Tuning a helical minibinder against a plant glutaredoxin domain

The most distinctive residue at this site is a cysteine, the second of an adjacent pair, sitting where a loop turns into a helix. It belongs to the target, a glutaredoxin domain-containing protein from malvids. All structures and binding effects described here were predicted by computation, and none was measured at the bench.

Target sequence: MEKISKLLEDKPVVIFSMTSCCMSHTIKSLISGYGANPTVYELDEMSNGSEIERALVELGCNPTVPAVFIGQQLIGGANQLMSLQVRNQLGSVLRRAGAIWI

Starting binder, 73 residues: SAREELERRADRVTRELIATTREAAPEVARKKAKKEGKGKLSDDELKALVDEILKETKDKWERNKADTLAENQ

In silico complex, binder last:
Amino acid sequence: MEKISKLLEDKPVVIFSMTSCCMSHTIKSLISGYGANPTVYELDEMSNGSEIERALVELGCNPTVPAVFIGQQLIGGANQLMSLQVRNQLGSVLRRAGAIWI
Amino acid sequence: SAREELERRADRVTRELIATTREAAPEVARKKAKKEGKGKLSDDELKALVDEILKETKDKWERNKADTLAENQ
Repeated sequence: MEKISKLLEDKPVVIFSMTSCCMSHTIKSLISGYGANPTVYELDEMSNGSEIERALVELGCNPTVPAVFIGQQLIGGANQLMSLQVRNQLGSVLRRAGAIWI
Repeated sequence: SAREELERRADRVTRELIATTREAAPEVARKKAKKEGKGKLSDDELKALVDEILKETKDKWERNKADTLAENQ
């Protein structure tokens, strides 16, 4: 938990990903399409990636990636991001977090 | 009706996510091959790996669509 909080500091959008996870990269593109600049952590390229994976599991992430945080709040994975997009709510979530301005 | 509009949006969003996945899949495939030590892929090898990625992720997006529609009855 403390390690995840540090990774979220001063970052309106954070995506935890793996280089082989195409759904994570799709979510990055979706969010970028709103004009946001998501910070992406590729856990399979990080020395402490296993610690972060365990922390994400403890937060209830299943599967562990993608795991998306907006405004330092866990939004969820691909299912939750898709649900927000279908309900036309993803843009307002991003605006409230300061990730986009319009 | 509101339900019909939700279903149309879910279909559109699903198609858009699948299209975005198709755009991302070649680079994901190359990175996967590099990590497995296979070096440069032939055009046929790349296409096969991309097709595998697309099949798997399309199924996941379609399931997510169904879950979303069930949640918003």

That cysteine is the target's C22. The binder laid two helices across it and onto a neighboring target helix bearing M82 and V86. Each variant was built on the best design so far, the baseline, and compared with it. Mutations always refer to the binder.

The first variant was E71R, in helix 2, where the glutamate only grazed the target's S83. Predicted affinity was essentially unchanged. The arginine hydrogen bonded to the target's N79, as did binder N64, but exposed bonds like these may gain little over bonds to water.

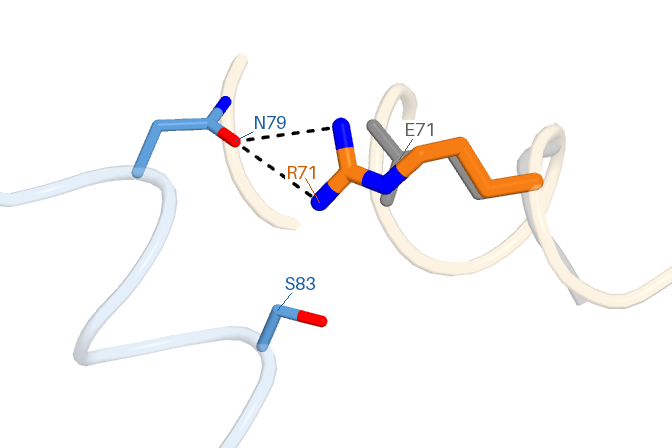
E71R near target N79 and S83, with the old side chain gray, the new one orange and target residues blue, as in all close-ups. Only one of the repeated predictions is pictured each time, with dashes for its possible hydrogen bonds; some don't hold up in repeat predictions, and the text doesn't count them.

Next came V13A, K35R and N72K. The valine had rested against target Q85 and V86, the lysine formed a salt bridge with target D44, and the asparagine brushed target R87. The set ranked worse. All three replacements kept those partners, while binder T14 left target M82. The contacts pointed to no clear culprit.

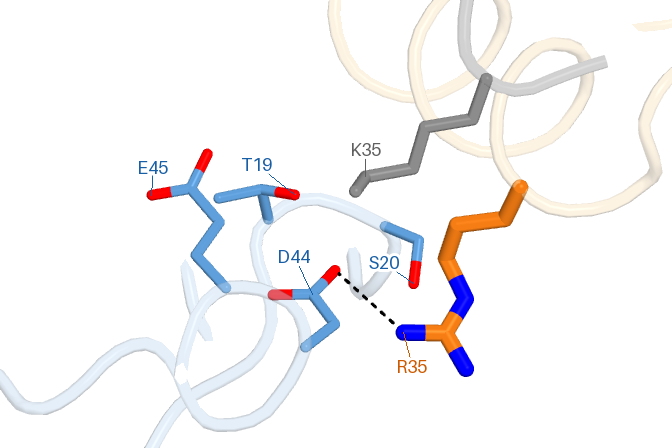
K35R with target T19, S20, D44 and E45.

T21S removed a methyl group from a helix 1 residue that hydrogen bonded to the target's T26. Predicted affinity increased, and this became the baseline. Serine kept the bond, and binder K31 and K35 now packed against target T19 and D44, respectively. The smaller side chain may have let the helix settle closer to those loops.

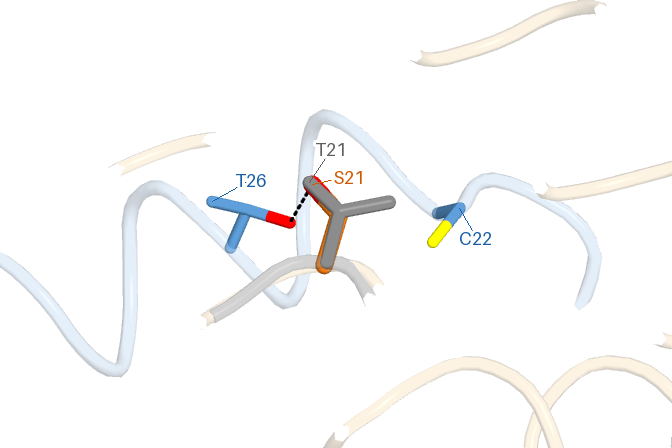
T21S with target C22 and T26.

D44A, W61M and N64D all fell in helix 2. The binder's own D44 had no lasting contact, W61 spanned target M23, T26, I27, A78 and M82, and N64 lay against target N79. The ranking hardly moved. Methionine retained M23, T26 and M82, and the aspartate added M82. Binder S21 lost its hydrogen bond while L17 reached target L30, so gains and losses may have balanced.

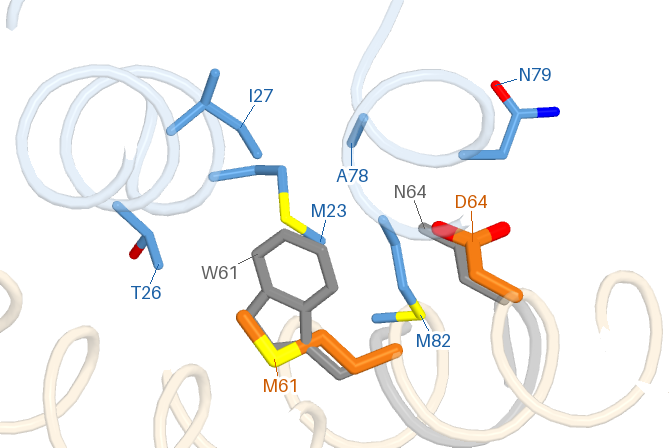
W61M and N64D with target M23, T26, I27, A78, N79 and M82.

N64D was then tried alone, putting a charge on the residue beside target N79. It was predicted to be harmless. The aspartate hydrogen bonded to N79 and touched M82, but the cost of partly burying a carboxylate may have offset that.

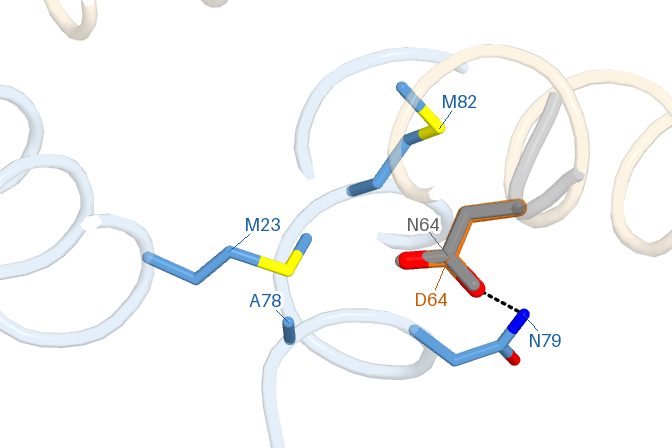
N64D with target M23, A78, N79 and M82.

T68I replaced a helix 2 threonine lying against target S83 and V86. Predicted affinity held steady. Both the isoleucine and binder N64 picked up target M82, a chemically reasonable addition that was apparently too small to matter alone.

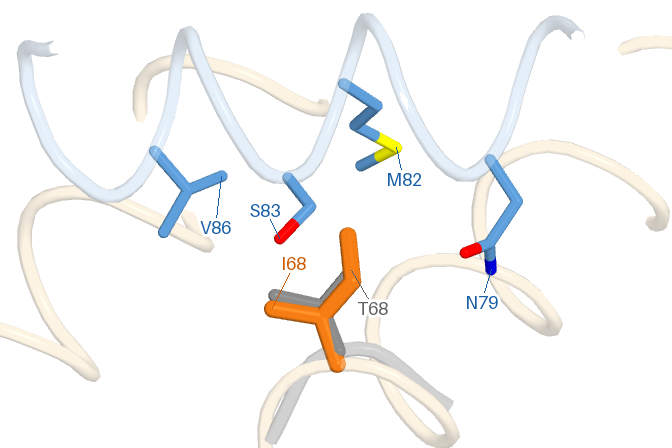
T68I with target N79, M82, S83 and V86.

Another variant combined A24V, K31N and T68I. In helix 1, the alanine had only skimmed target C22 and H25, and the lysine leaned on target T19; T68 still met S83 and V86. The trio was predicted to be helpful, and all three mutations entered the baseline. Valine packed against H25, asparagine hydrogen bonded to the backbone of T19, and isoleucine again reached M82, though binder K35 gave up its salt bridge. Since T68I alone had been neutral, the gain probably involved better filling at 24, the backbone bond at 31, or the combination.

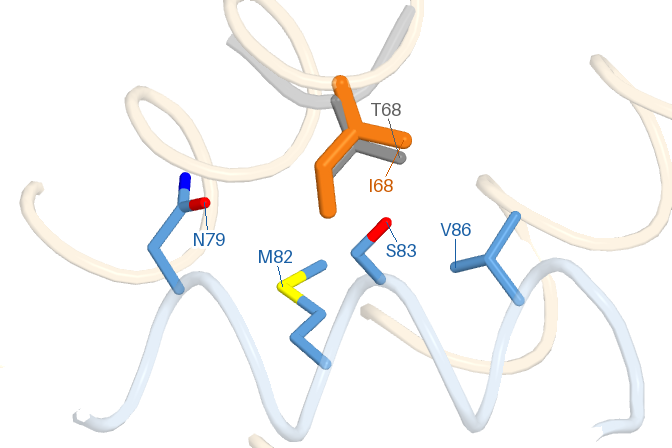
T68I, as part of the combination, with target N79, M82, S83 and V86.

A10W, K35I and N64H followed. The alanine sat against target V86, the lysine now touched target D44 and bonded to its backbone, and the asparagine met target N79 and M82. Predicted affinity decreased. Tryptophan still touched only V86, isoleucine could not make the backbone bond, and histidine lost M82. Binder L17 and I68 also let go of target T26 and V86, respectively, suggesting that added bulk had shifted the helices.

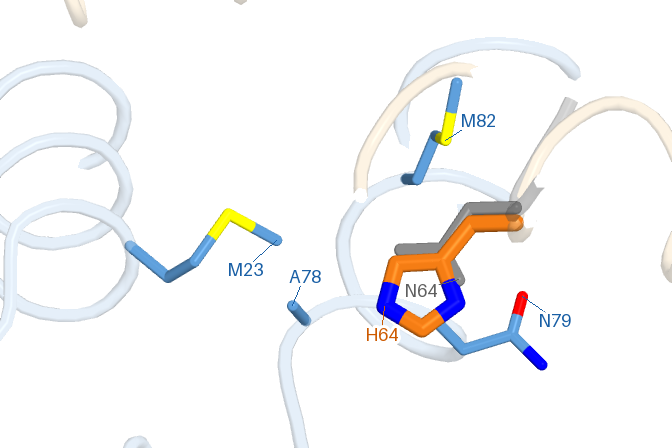
N64H with target M23, A78, N79 and M82.

A10L, V24I and I53P changed residues that touched target V86, H25 and C22, respectively. Together they were expected to hurt. Leucine stayed on V86 and the new isoleucine spread across C22, H25 and T26, but proline had no stable contact, and binder V28 and I68 lost H25 and V86. Proline lacks the backbone NH that a helix uses, which made it a suspect, though it was not isolated.

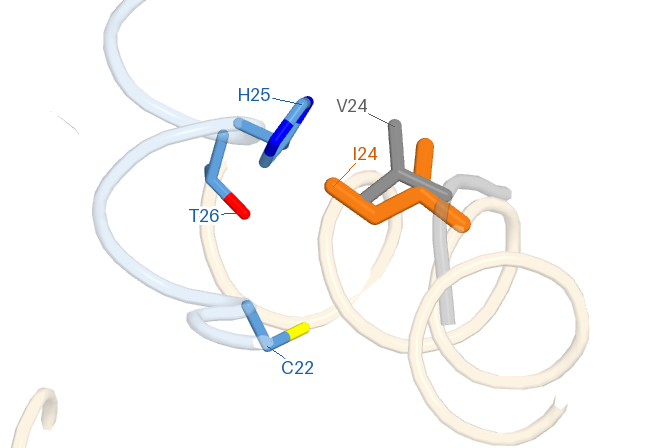
V24I with target C22, H25 and T26.

Then came A10F, T20V and N64D, at positions facing target V86, T26, and the N79 and M82 pair. This variant ranked worse than the baseline. Valine added target L30, and binder E16 reached L30 and Q85, but the aspartate lost M82, W61 came off M23 and T26, and L17 left T26. Central packing seemed to have been traded for edge contacts. Every larger residue at position 10 had now appeared in a poorer variant, though always alongside other mutations.

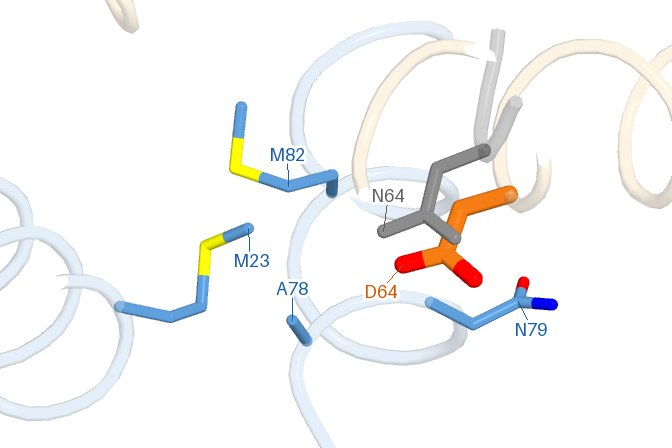
N64D, as part of the combination, with target M23, A78, N79 and M82.

I53D put an acid in place of the helix 2 isoleucine that rested on target C22. The prediction was that it would neither help nor hurt. Aspartate made only glancing contact with the cysteine, so the original hydrophobic contact probably contributed little.

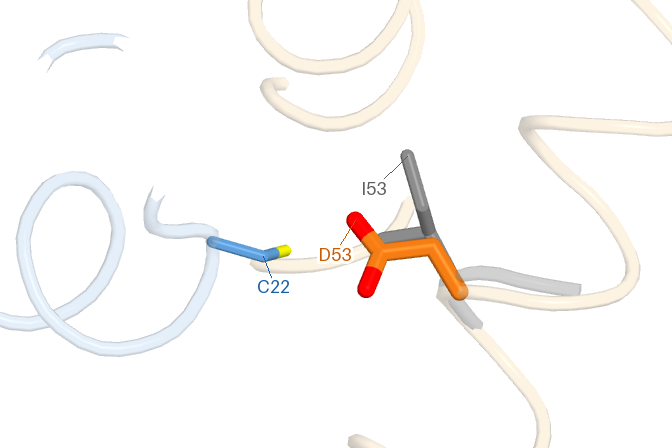
I53D with target C22.

S21A, N31K and N72H altered the serine bonded to target T26, the asparagine bonded to the target T19 backbone, and the asparagine at the fringe of target R87. The combination was predicted to be harmful. Both hydrogen bonds disappeared, and binder T57 left target C22 and M23. Histidine bonded to R87, but that peripheral gain apparently could not make up for the losses.

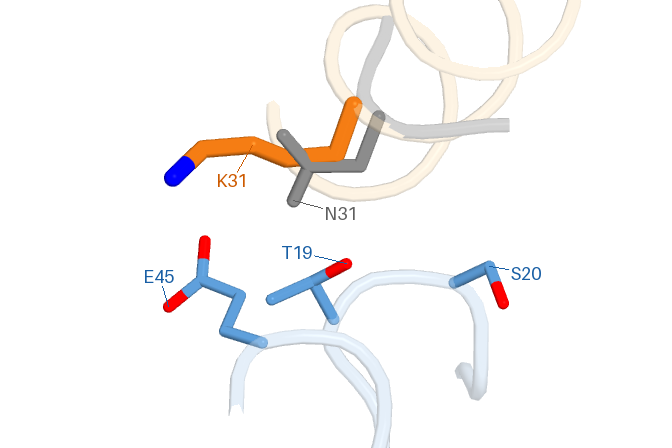
N31K with target T19, S20 and E45.

L17R, V28L and K35L all lay in helix 1. The leucine had covered target T26 and M82, the valine nestled against target S20, C21, C22 and H25, and the lysine held target D44. Predicted affinity decreased sharply. No reliable bound arrangement emerged, so there were no new contacts to read. A charge forced against M82 or crowding at the cysteines could each have been responsible.

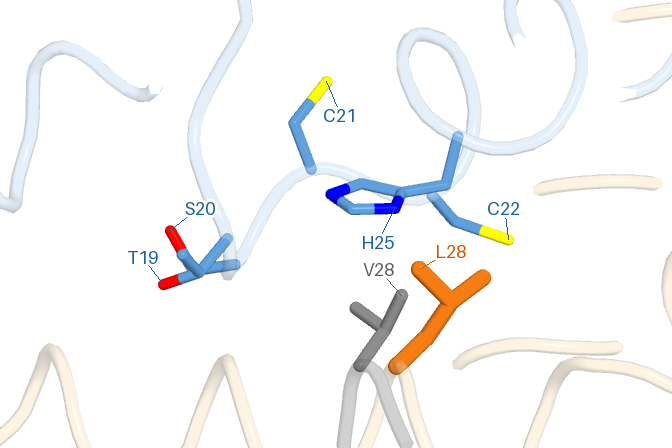
V28L, laid onto the earlier design's pose, with target T19, S20, C21, C22 and H25.

V13L, K35N and K65W replaced a valine on target Q85 and V86, the lysine at target D44, and a lysine just within reach of target M82. The result ranked worse. Leucine exchanged V86 for M82, asparagine hydrogen bonded to D44, and tryptophan scarcely met M82. Binder A10, T57 and I68 lost target V86, M23 and S83, respectively, and despite new contacts from L6 and I68, the larger residues may have unseated the helices.

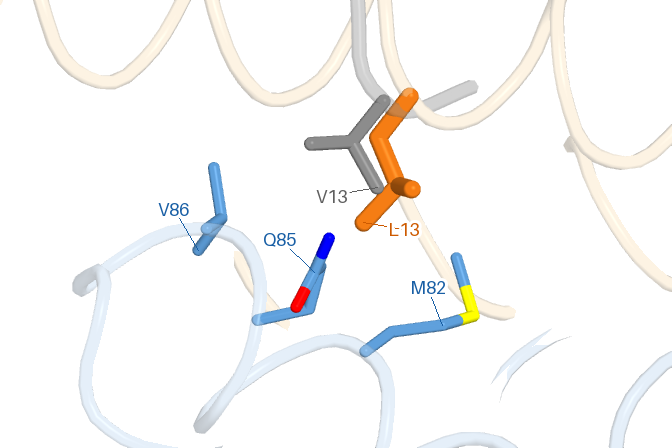
V13L with target M82, Q85 and V86.

W61M by itself removed the ring spanning target M23, T26, I27, A78 and M82. It was predicted to be harmless. As before, methionine kept M23, T26 and M82, binder L17 gained target L30, and S21 lost its bond; T57 also left target M23. A flexible hydrophobic chain seemed sufficient here, and the S21 bond looked dispensable in this setting.

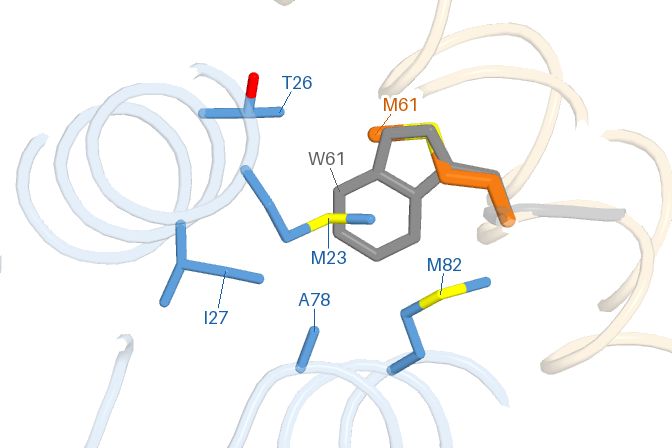
W61M with target M23, T26, I27, A78 and M82.

I53W swapped the isoleucine on target C22 for an aromatic residue. Predicted affinity fell. Tryptophan found no consistent partner, and binder T57 lost target C22 and M23. Because aspartate had been tolerated, poor accommodation of the ring was a likelier cause than loss of the isoleucine's contact.

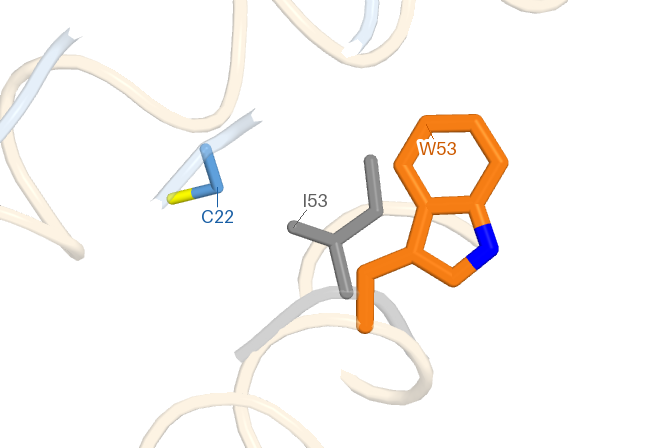
I53W with target C22.

K35R, on its own, changed the lysine that lay along target D44 and bonded to its backbone. It ranked level with the baseline. Arginine reproduced both interactions, as might be expected of another long, positively charged donor.

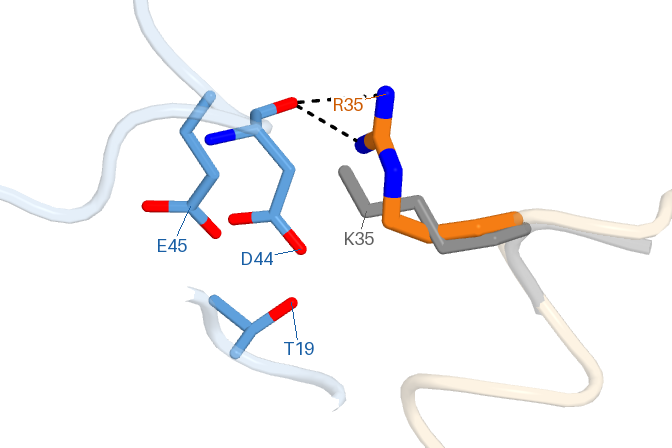
K35R with target T19, D44 and E45.

V28A trimmed the valine facing target S20, C21, C22 and H25. Predicted affinity stayed about the same. Alanine retained S20 and C22, while binder K32 left S20 and T57 left C22 and M23. A small residue was apparently enough, and losing those T57 contacts did not necessarily carry a penalty.

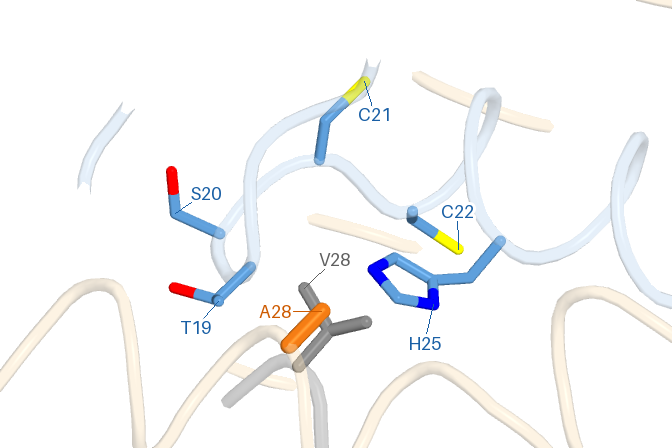
V28A with target T19, S20, C21, C22 and H25.

V13A alone shortened the side chain against target Q85 and V86. It made no appreciable difference to the ranking. Alanine only grazed the pair, and binder R9 lost its bond to the V86 backbone, so these contacts seemed to carry little weight. With K35R also neutral, suspicion for the earlier V13A, K35R and N72K result shifted toward N72K, whose charge would sit near target R87, although the combination or the different baseline could also explain it.

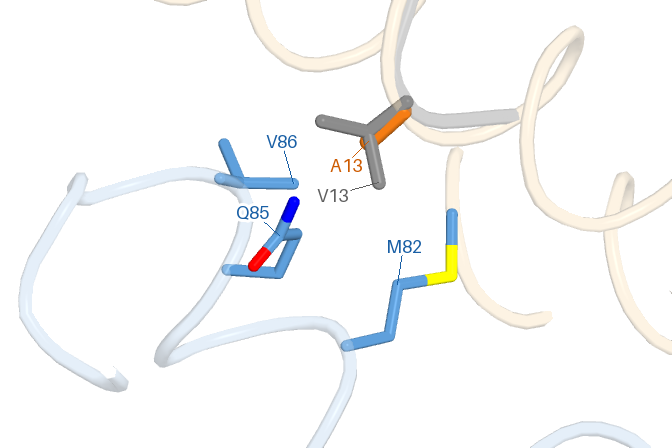
V13A with target M82, Q85 and V86.

The best design overall carried T21S, A24V, K31N and T68I. It ranked far better than the starting binder, and its interface was predicted with confidence.

Final sequence: SAREELERRADRVTRELIATSREVAPEVARNKAKKEGKGKLSDDELKALVDEILKETKDKWERNKADILAENQ

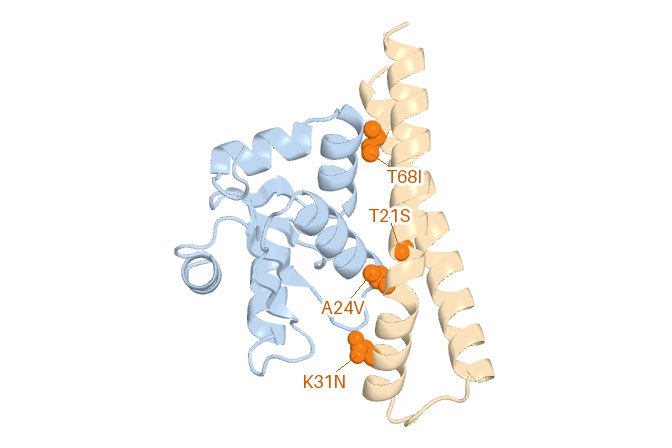
The final complex, with the target pale blue, the binder pale orange and side chains that differ from the start as orange spheres.

For this target, the predictions favor a hydrophobic center, with binder L17 and W61 covering target T26 and M82, and I68 extending toward V86. Methionine can stand in at 61. Along the target's C22 helix and the loop before it, they favor compact residues: serine at 21, the only gain isolated to one mutation, valine at 24, and valine or alanine at 28. Asparagine at 31 can bond to the target's T19 backbone, and lysine or arginine at 35 suits its D44. Position 13 accepts valine or alanine, and 53 accepts isoleucine or aspartate.

The predictions argue against tryptophan at 53. Less firmly, because these came only in combinations, they disfavor proline there, bulky residues at 10, and especially the set of L17R, V28L and K35L. Extra hydrogen bonds to the target's N79 brought no predicted benefit, so a close fit with modest side chains looks more promising than simply adding contacts.